# Side-chain swaps in a nanobody against a Strongyloidea triacylglycerol lipase

The target is a triacylglycerol lipase from Strongyloidea: MLPSFALFSLLTFAGADFSPSFNAFLAGTYGKAFADRMARRDIGGHGSFGGGDHQEGFRTSCTTSRNIGARHHKHSRENGWKESEVYATTYGDGGKTPAPLVDMKCDYVKQVRWLIQAVAEFTKRRVDVIGYSMGSPVARKAILGGRCVDTGEALGPRLTALIDTFVSVAGANHGSFLCLVPFPGACNLINGLSCHSQFILNINKRQRYEGLHIYSIYSPQDDKVGHRNACGELTSSIAGSDQEFQVKMPK

The starting binder is a nanobody, numbered sequentially along its chain: QVQLQESGGGLVQAGGSLRLSCTVSGRTDGIIFMGWFRQAAGKGREFVAAMFVKDGETYHTDSVKGRFTISKDSAKNTMYLQMNSLKPEDTAVYYCAHLRVRYSGDGVKATVNWGQGTQVTVSS

All structures and effects on binding described here come from computed models of the complex, not from measurements.

## Contacts from the three CDR loops

The first mutant combines Phe33 to Tyr in CDR1 with Ser104 to Arg and Thr111 to Glu in CDR3. In the starting binder, Phe33 rests on target Val181 and Phe183, Ser104 makes a backbone hydrogen bond to target Gln221, and Thr111 grazes target Leu180. Together the swaps are predicted to destabilize the complex, so the starting design remains the parent. No reliable pose emerges, and no single swap can be blamed.

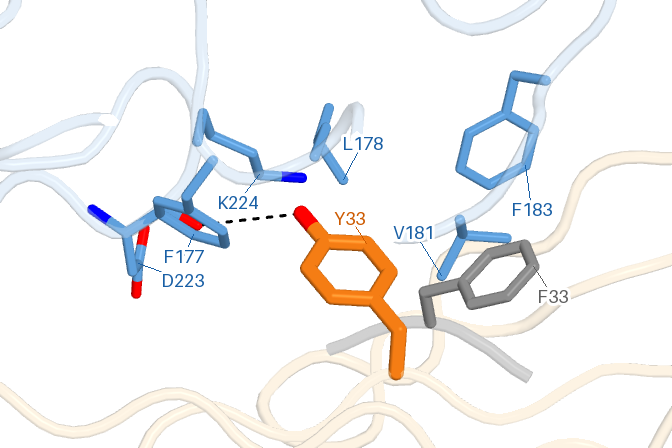
Phe33 to Tyr, with the old side chain in gray, the new one in orange, and target residues including Val181 and Phe183 in blue. Dashes in these pictures mark polar contacts in a single prediction; the text counts only contacts that most of the models share.

Val108 to Ser alters a CDR3 residue that lies against target Phe177, Gly226 and His227 and shares a backbone hydrogen bond with target Pro220. The modelled interface improves greatly, and this mutant becomes the parent. Ser108 trades those contacts for a backbone hydrogen bond to target His227. Elsewhere, binder Phe33 and Phe52 reach target Leu178, and binder Lys54 forms a salt bridge with target Asp223 as binder Tyr103 releases it. A small polar residue may suit this target loop and let the nanobody settle differently.

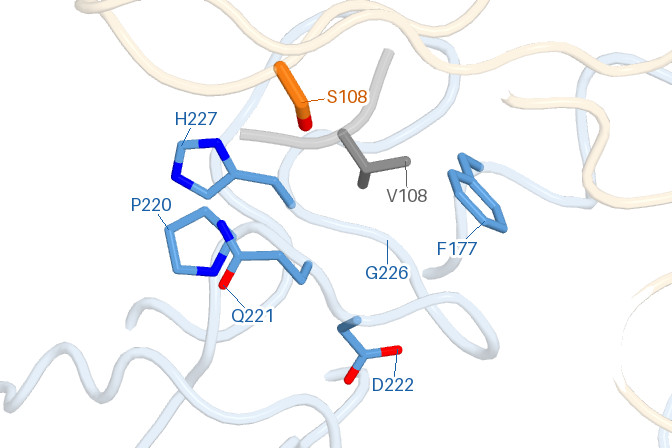
Val108 to Ser beside target Phe177, Pro220, Gly226 and His227.

In CDR2, Asp55 to Asn neutralizes a side chain that forms a salt bridge with target Lys224. Predicted stability is essentially unchanged, and the parent is kept. Asn55 has no steady partner, and binder Lys54 now sits near the like charge of target Lys224. The bridge apparently contributes little.

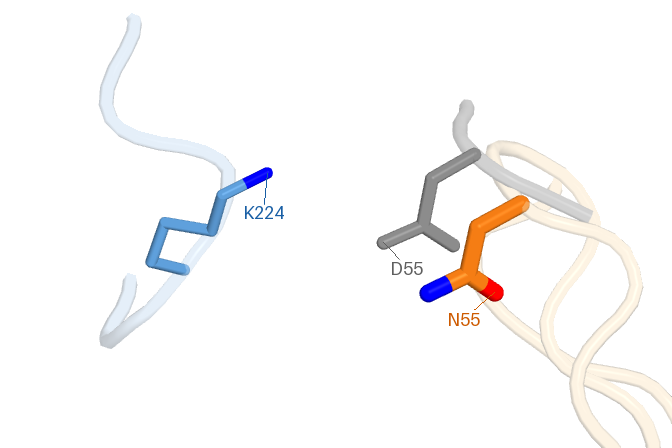
Asp55 to Asn near target Lys224.

## CDR2 and the surface around target Pro98 and Phe183

Ala50 to Asn places a larger, polar group where the binder's methyl meets target Phe183. The swap is expected to hurt badly and is dropped. The mutant cannot be placed with confidence, perhaps because an amide is too bulky or too costly to bury against the aromatic ring.

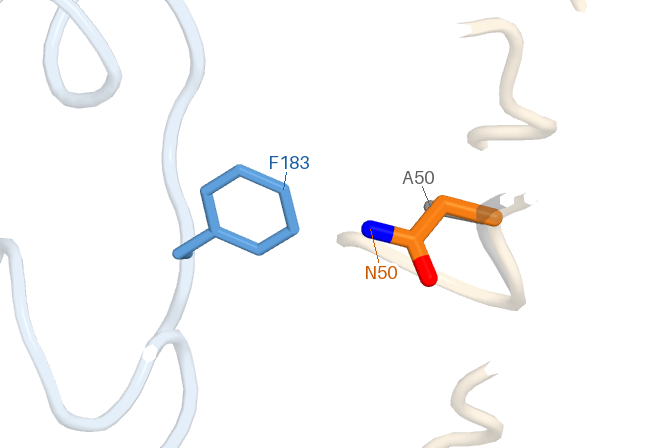
Ala50 to Asn, overlaid on the parent's pose, with target Phe183.

Tyr59 to Phe removes the hydroxyl from a binder ring that touches target Pro98 and Pro100. This swap is predicted to stabilize the complex and is carried forward. Phe59 keeps both prolines and adds target Leu101 and Phe183, suggesting that a wholly nonpolar ring fits this hydrophobic patch more closely.

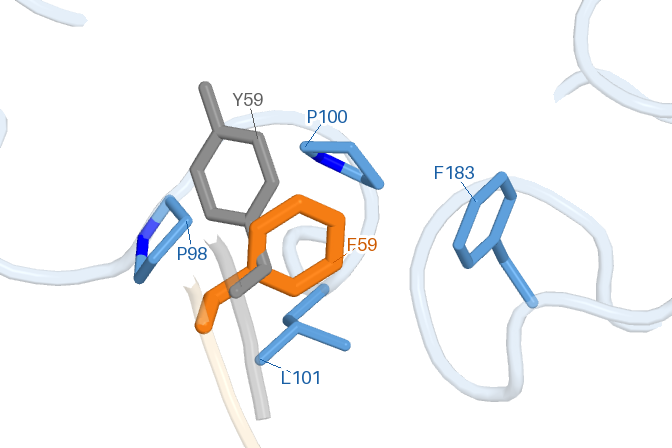
Tyr59 to Phe among target Pro98, Pro100, Leu101 and Phe183.

Glu57 to Leu replaces a charged binder residue that only brushes target Pro98. The modelled interface deteriorates sharply, so Glu57 stays. No dependable pose is found, and the glutamate's sparse contacts do not explain the loss.

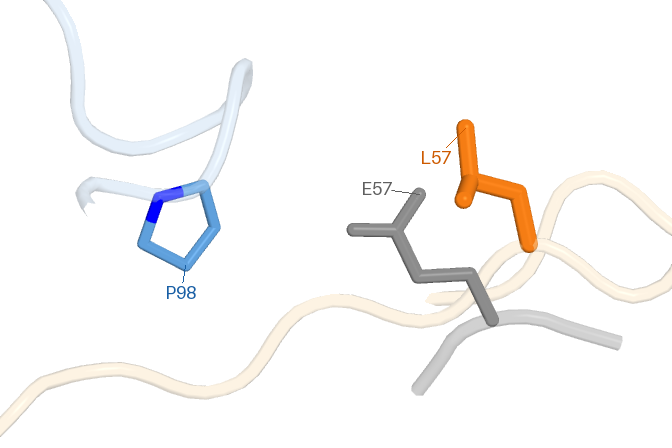
Glu57 to Leu next to target Pro98.

## Around the target helix at Phe177

Leu99 to Ser shortens a CDR3 side chain that covers target Phe177, Leu178 and Leu180. It is predicted to destabilize the complex severely, and the parent stands. The models give no trustworthy arrangement, probably because serine cannot supply the nonpolar bulk that this helical surface favors.

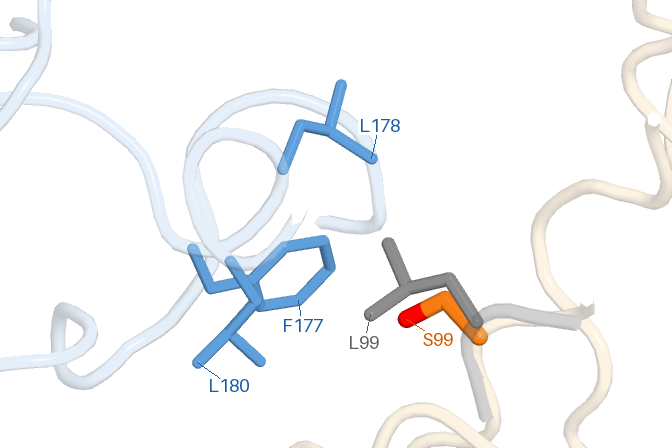
Leu99 to Ser with target Phe177, Leu178 and Leu180.

Further along CDR3, Ala110 to Pro changes a residue whose only partner is target Phe177. The swap is expected to help and joins the parent. Pro110 retains that contact and adds target Leu180 and Arg228. Its compact ring likely fills more space and may also stiffen the loop.

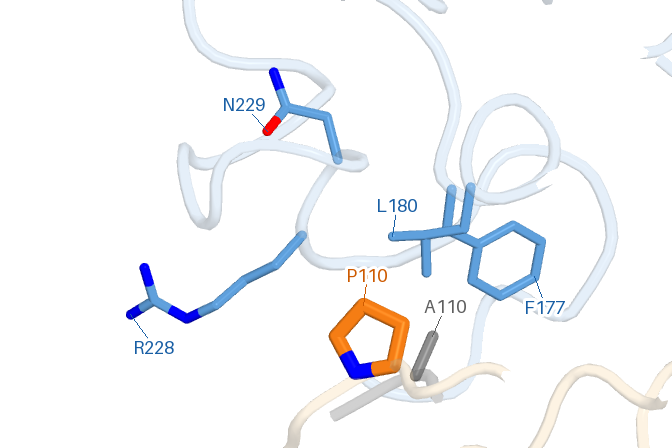
Ala110 to Pro facing target Phe177, Leu180, Arg228 and Asn229.

Phe52 to Tyr adds a hydroxyl to a CDR2 ring that contacts target Pro100 and Leu178. The modelled interface is about as good as before, and Phe52 is retained. Tyr52 touches only target Pro100, and binder Trp114 loses target Pro182, but these losses seem to cost little.

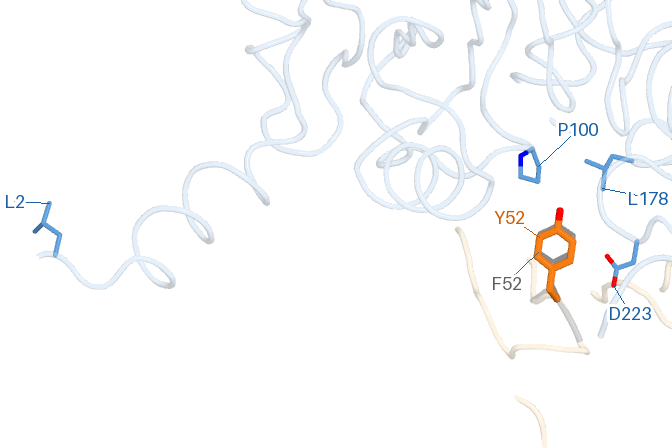
Phe52 to Tyr near target Pro100, Leu178 and Asp223.

The next mutant carries Phe33 to Leu, Val101 to Leu and Thr111 to Ile. In the parent, Phe33 meets target Leu178, Val181 and Phe183, Val101 meets target Phe177, and Thr111 skims target Leu180. The modelled interface improves, and all three swaps are kept. Leu33 holds only target Phe183, binder Leu101 spans target Phe177 and Asp223, and Ile111 remains peripheral. Binder Leu99 gains target Leu180 and Val181, while binder Ser108 adds a hydrogen bond to the backbone of target Pro220. The benefit may come from this wider repacking and cannot be assigned to one swap.

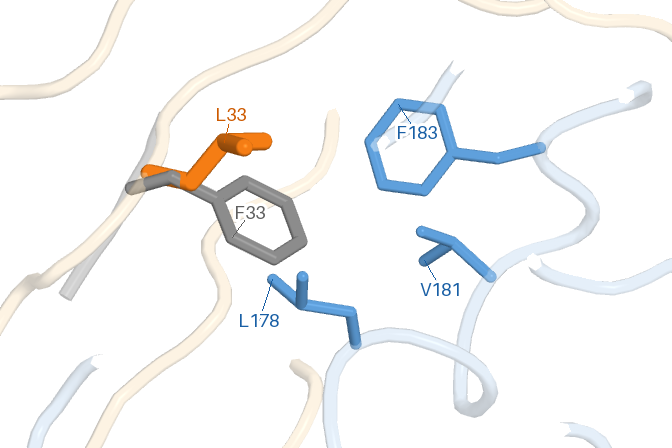
Phe33 to Leu with target Leu178, Val181 and Phe183.

Leu33 to Tyr returns a ring to the CDR1 position that now touches just target Phe183. It is expected neither to help nor to hurt, and Leu33 stays. Tyr33 reaches target Pro100, Leu178 and Phe183, but binder Phe52 loses target Pro100 and binder Leu99 loses target Val181. The gains and losses plausibly cancel.

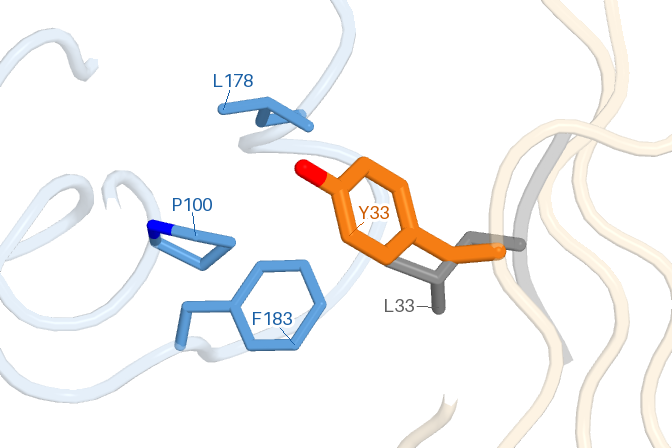
Leu33 to Tyr beside target Pro100, Leu178 and Phe183.

Glu57 to Lys, Leu99 to Val and Val112 to Met are made together. Beforehand, Glu57 grazes target Pro98, Leu99 lies on target Leu178, Leu180 and Val181, and Val112 in CDR3 touches target Leu180. The combination is predicted to destabilize the complex strongly and is discarded. No reliable pose results. The loss echoes the earlier swaps at binder positions 57 and 99, although the three effects cannot be separated.

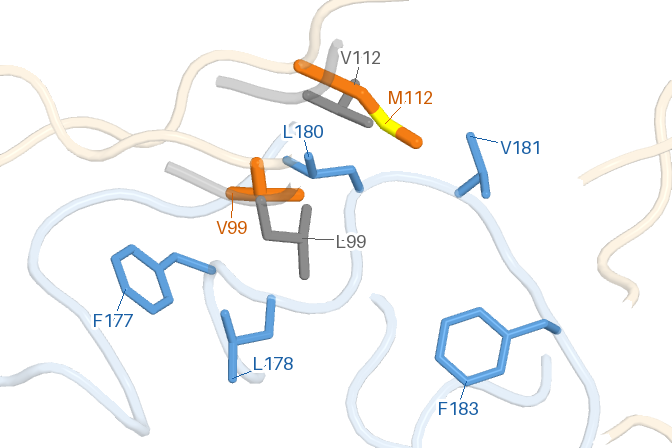
Leu99 to Val and Val112 to Met near target Phe177, Leu178, Leu180, Val181 and Phe183.

## CDR3, CDR1 and the neighboring target loops

Binder Leu101 to Trp enlarges a side chain resting on target Phe177 and Asp223. The modelled interface deteriorates, leaving the parent in place. Trp101 keeps target Phe177 and exchanges Asp223 for Gly226. Binder Tyr103 loses target Gln221, and binder Ser108 loses its hydrogen bonds to target Pro220 and His227. The bulky indole probably shifts CDR3 off this loop.

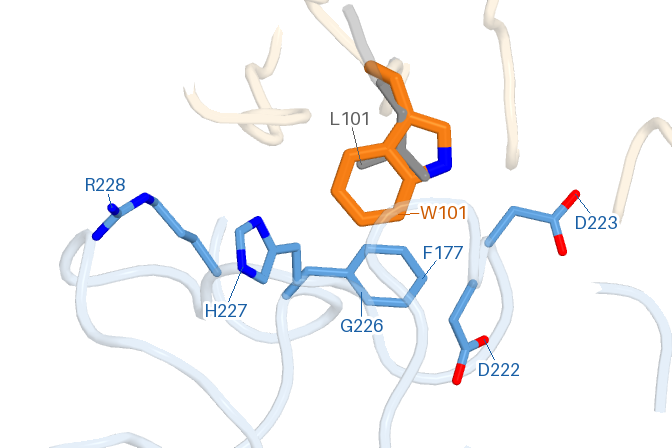
Binder Leu101 to Trp among target Phe177, Asp223, Gly226 and His227.

Leu33 to Val trims the CDR1 residue that contacts target Phe183. Predicted stability hardly moves, and the swap is not adopted. Val33 makes only glancing contact with target Leu178 and Phe183, which suggests that the interface depends little on this side chain.

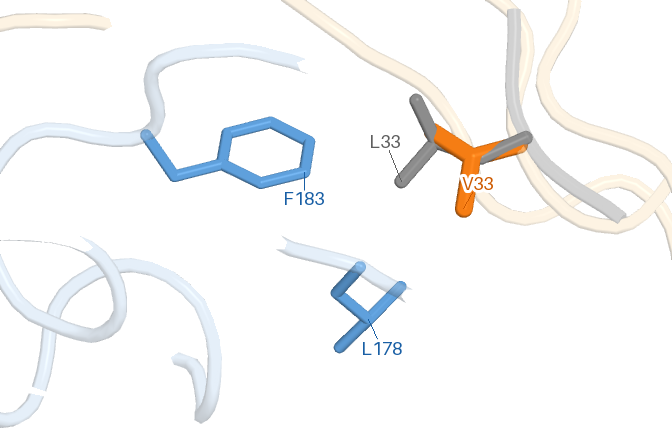
Leu33 to Val with target Leu178 and Phe183.

Pro110 to Met puts a flexible chain in place of the binder ring that meets target Phe177, Leu180 and Arg228. This is expected to hurt, so proline remains. Met110 keeps the first two partners but not Arg228, which forms a salt bridge with binder Asp106. Despite this and other new contacts, binder Ile32 loses target Phe177 and binder Leu99 loses target Leu178 and Leu180. The longer chain may disturb its neighbors' packing on the helix.

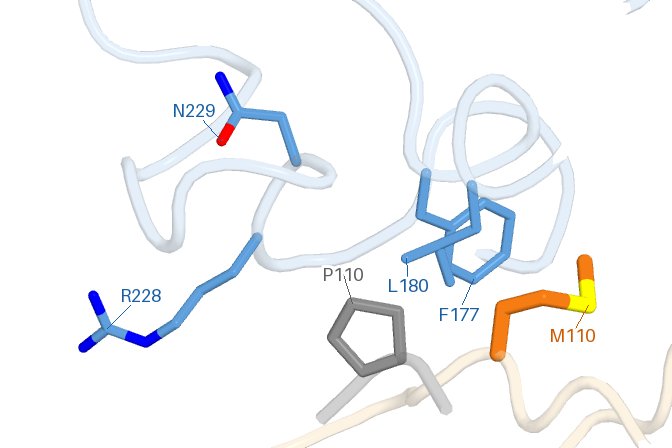
Pro110 to Met facing target Phe177, Leu180, Arg228 and Asn229.

Tyr103 to Met, Asp106 to Gly and Ser108 to Asn all fall in CDR3. In the parent, Tyr103 rests on target Gln221, Asp106 brushes target His227, and Ser108 hydrogen bonds to target Pro220 and His227. The modelled interface holds roughly level, and the parent is retained. Met103 keeps target Gln221, Gly106 makes a backbone hydrogen bond to target His227, and Asn108 bonds to the backbone of target Pro220, Asp222 and His227. Binder Leu99 loses target Val181. The new polar network seems to substitute for the old one without surpassing it.

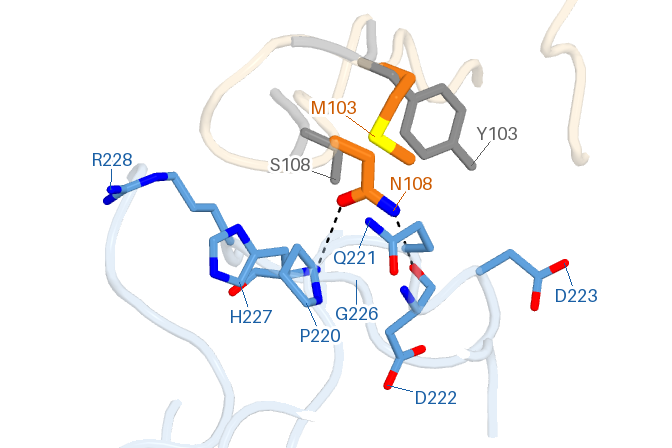
Ser108 to Asn and Tyr103 to Met along target Pro220, Gln221, Asp222 and His227.

## The interface as a whole

The best design carries Phe33 to Leu, Tyr59 to Phe, Val101 to Leu, Val108 to Ser, Ala110 to Pro and Thr111 to Ile. Its interface is modelled with confidence and improves greatly on the start.

Its sequence is: QVQLQESGGGLVQAGGSLRLSCTVSGRTDGIILMGWFRQAAGKGREFVAAMFVKDGETFHTDSVKGRFTISKDSAKNTMYLQMNSLKPEDTAVYYCAHLRLRYSGDGSKPIVNWGQGTQVTVSS

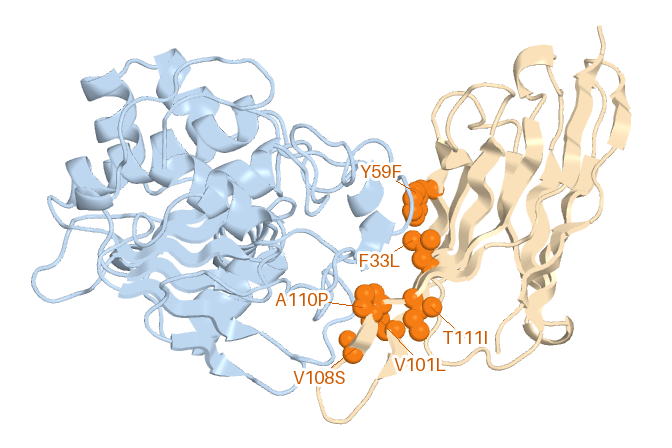
The final complex, with the target in pale blue, the binder in pale orange, and side chains that differ from the start as orange spheres.

The predictions favor a binder that covers the target's hydrophobic surface with closely fitting nonpolar side chains. Aromatic rings at binder positions 37, 47, 52, 59 and 114 cover the target loops bearing Pro98, Pro100, Leu101 and Val181 through Pro184, with Phe preferred over Tyr at 59. Binder Ile32, Leu99, Leu101, Pro110 and Val112 meet the helix around target Phe177, and single swaps support leucine at 99 and compact proline at 110. Toward the target loop from Pro220 to His227, the models prefer a small polar residue such as Ser at binder position 108.

Binder position 33 accepts Leu, Val or Tyr in the improved background, and the salt bridge from position 55 appears dispensable. The predictions advise against Asn for the small Ala50, Ser at 99, Trp at 101 and Met at 110. They also favor keeping binder Glu57, even though it has little direct contact with the target.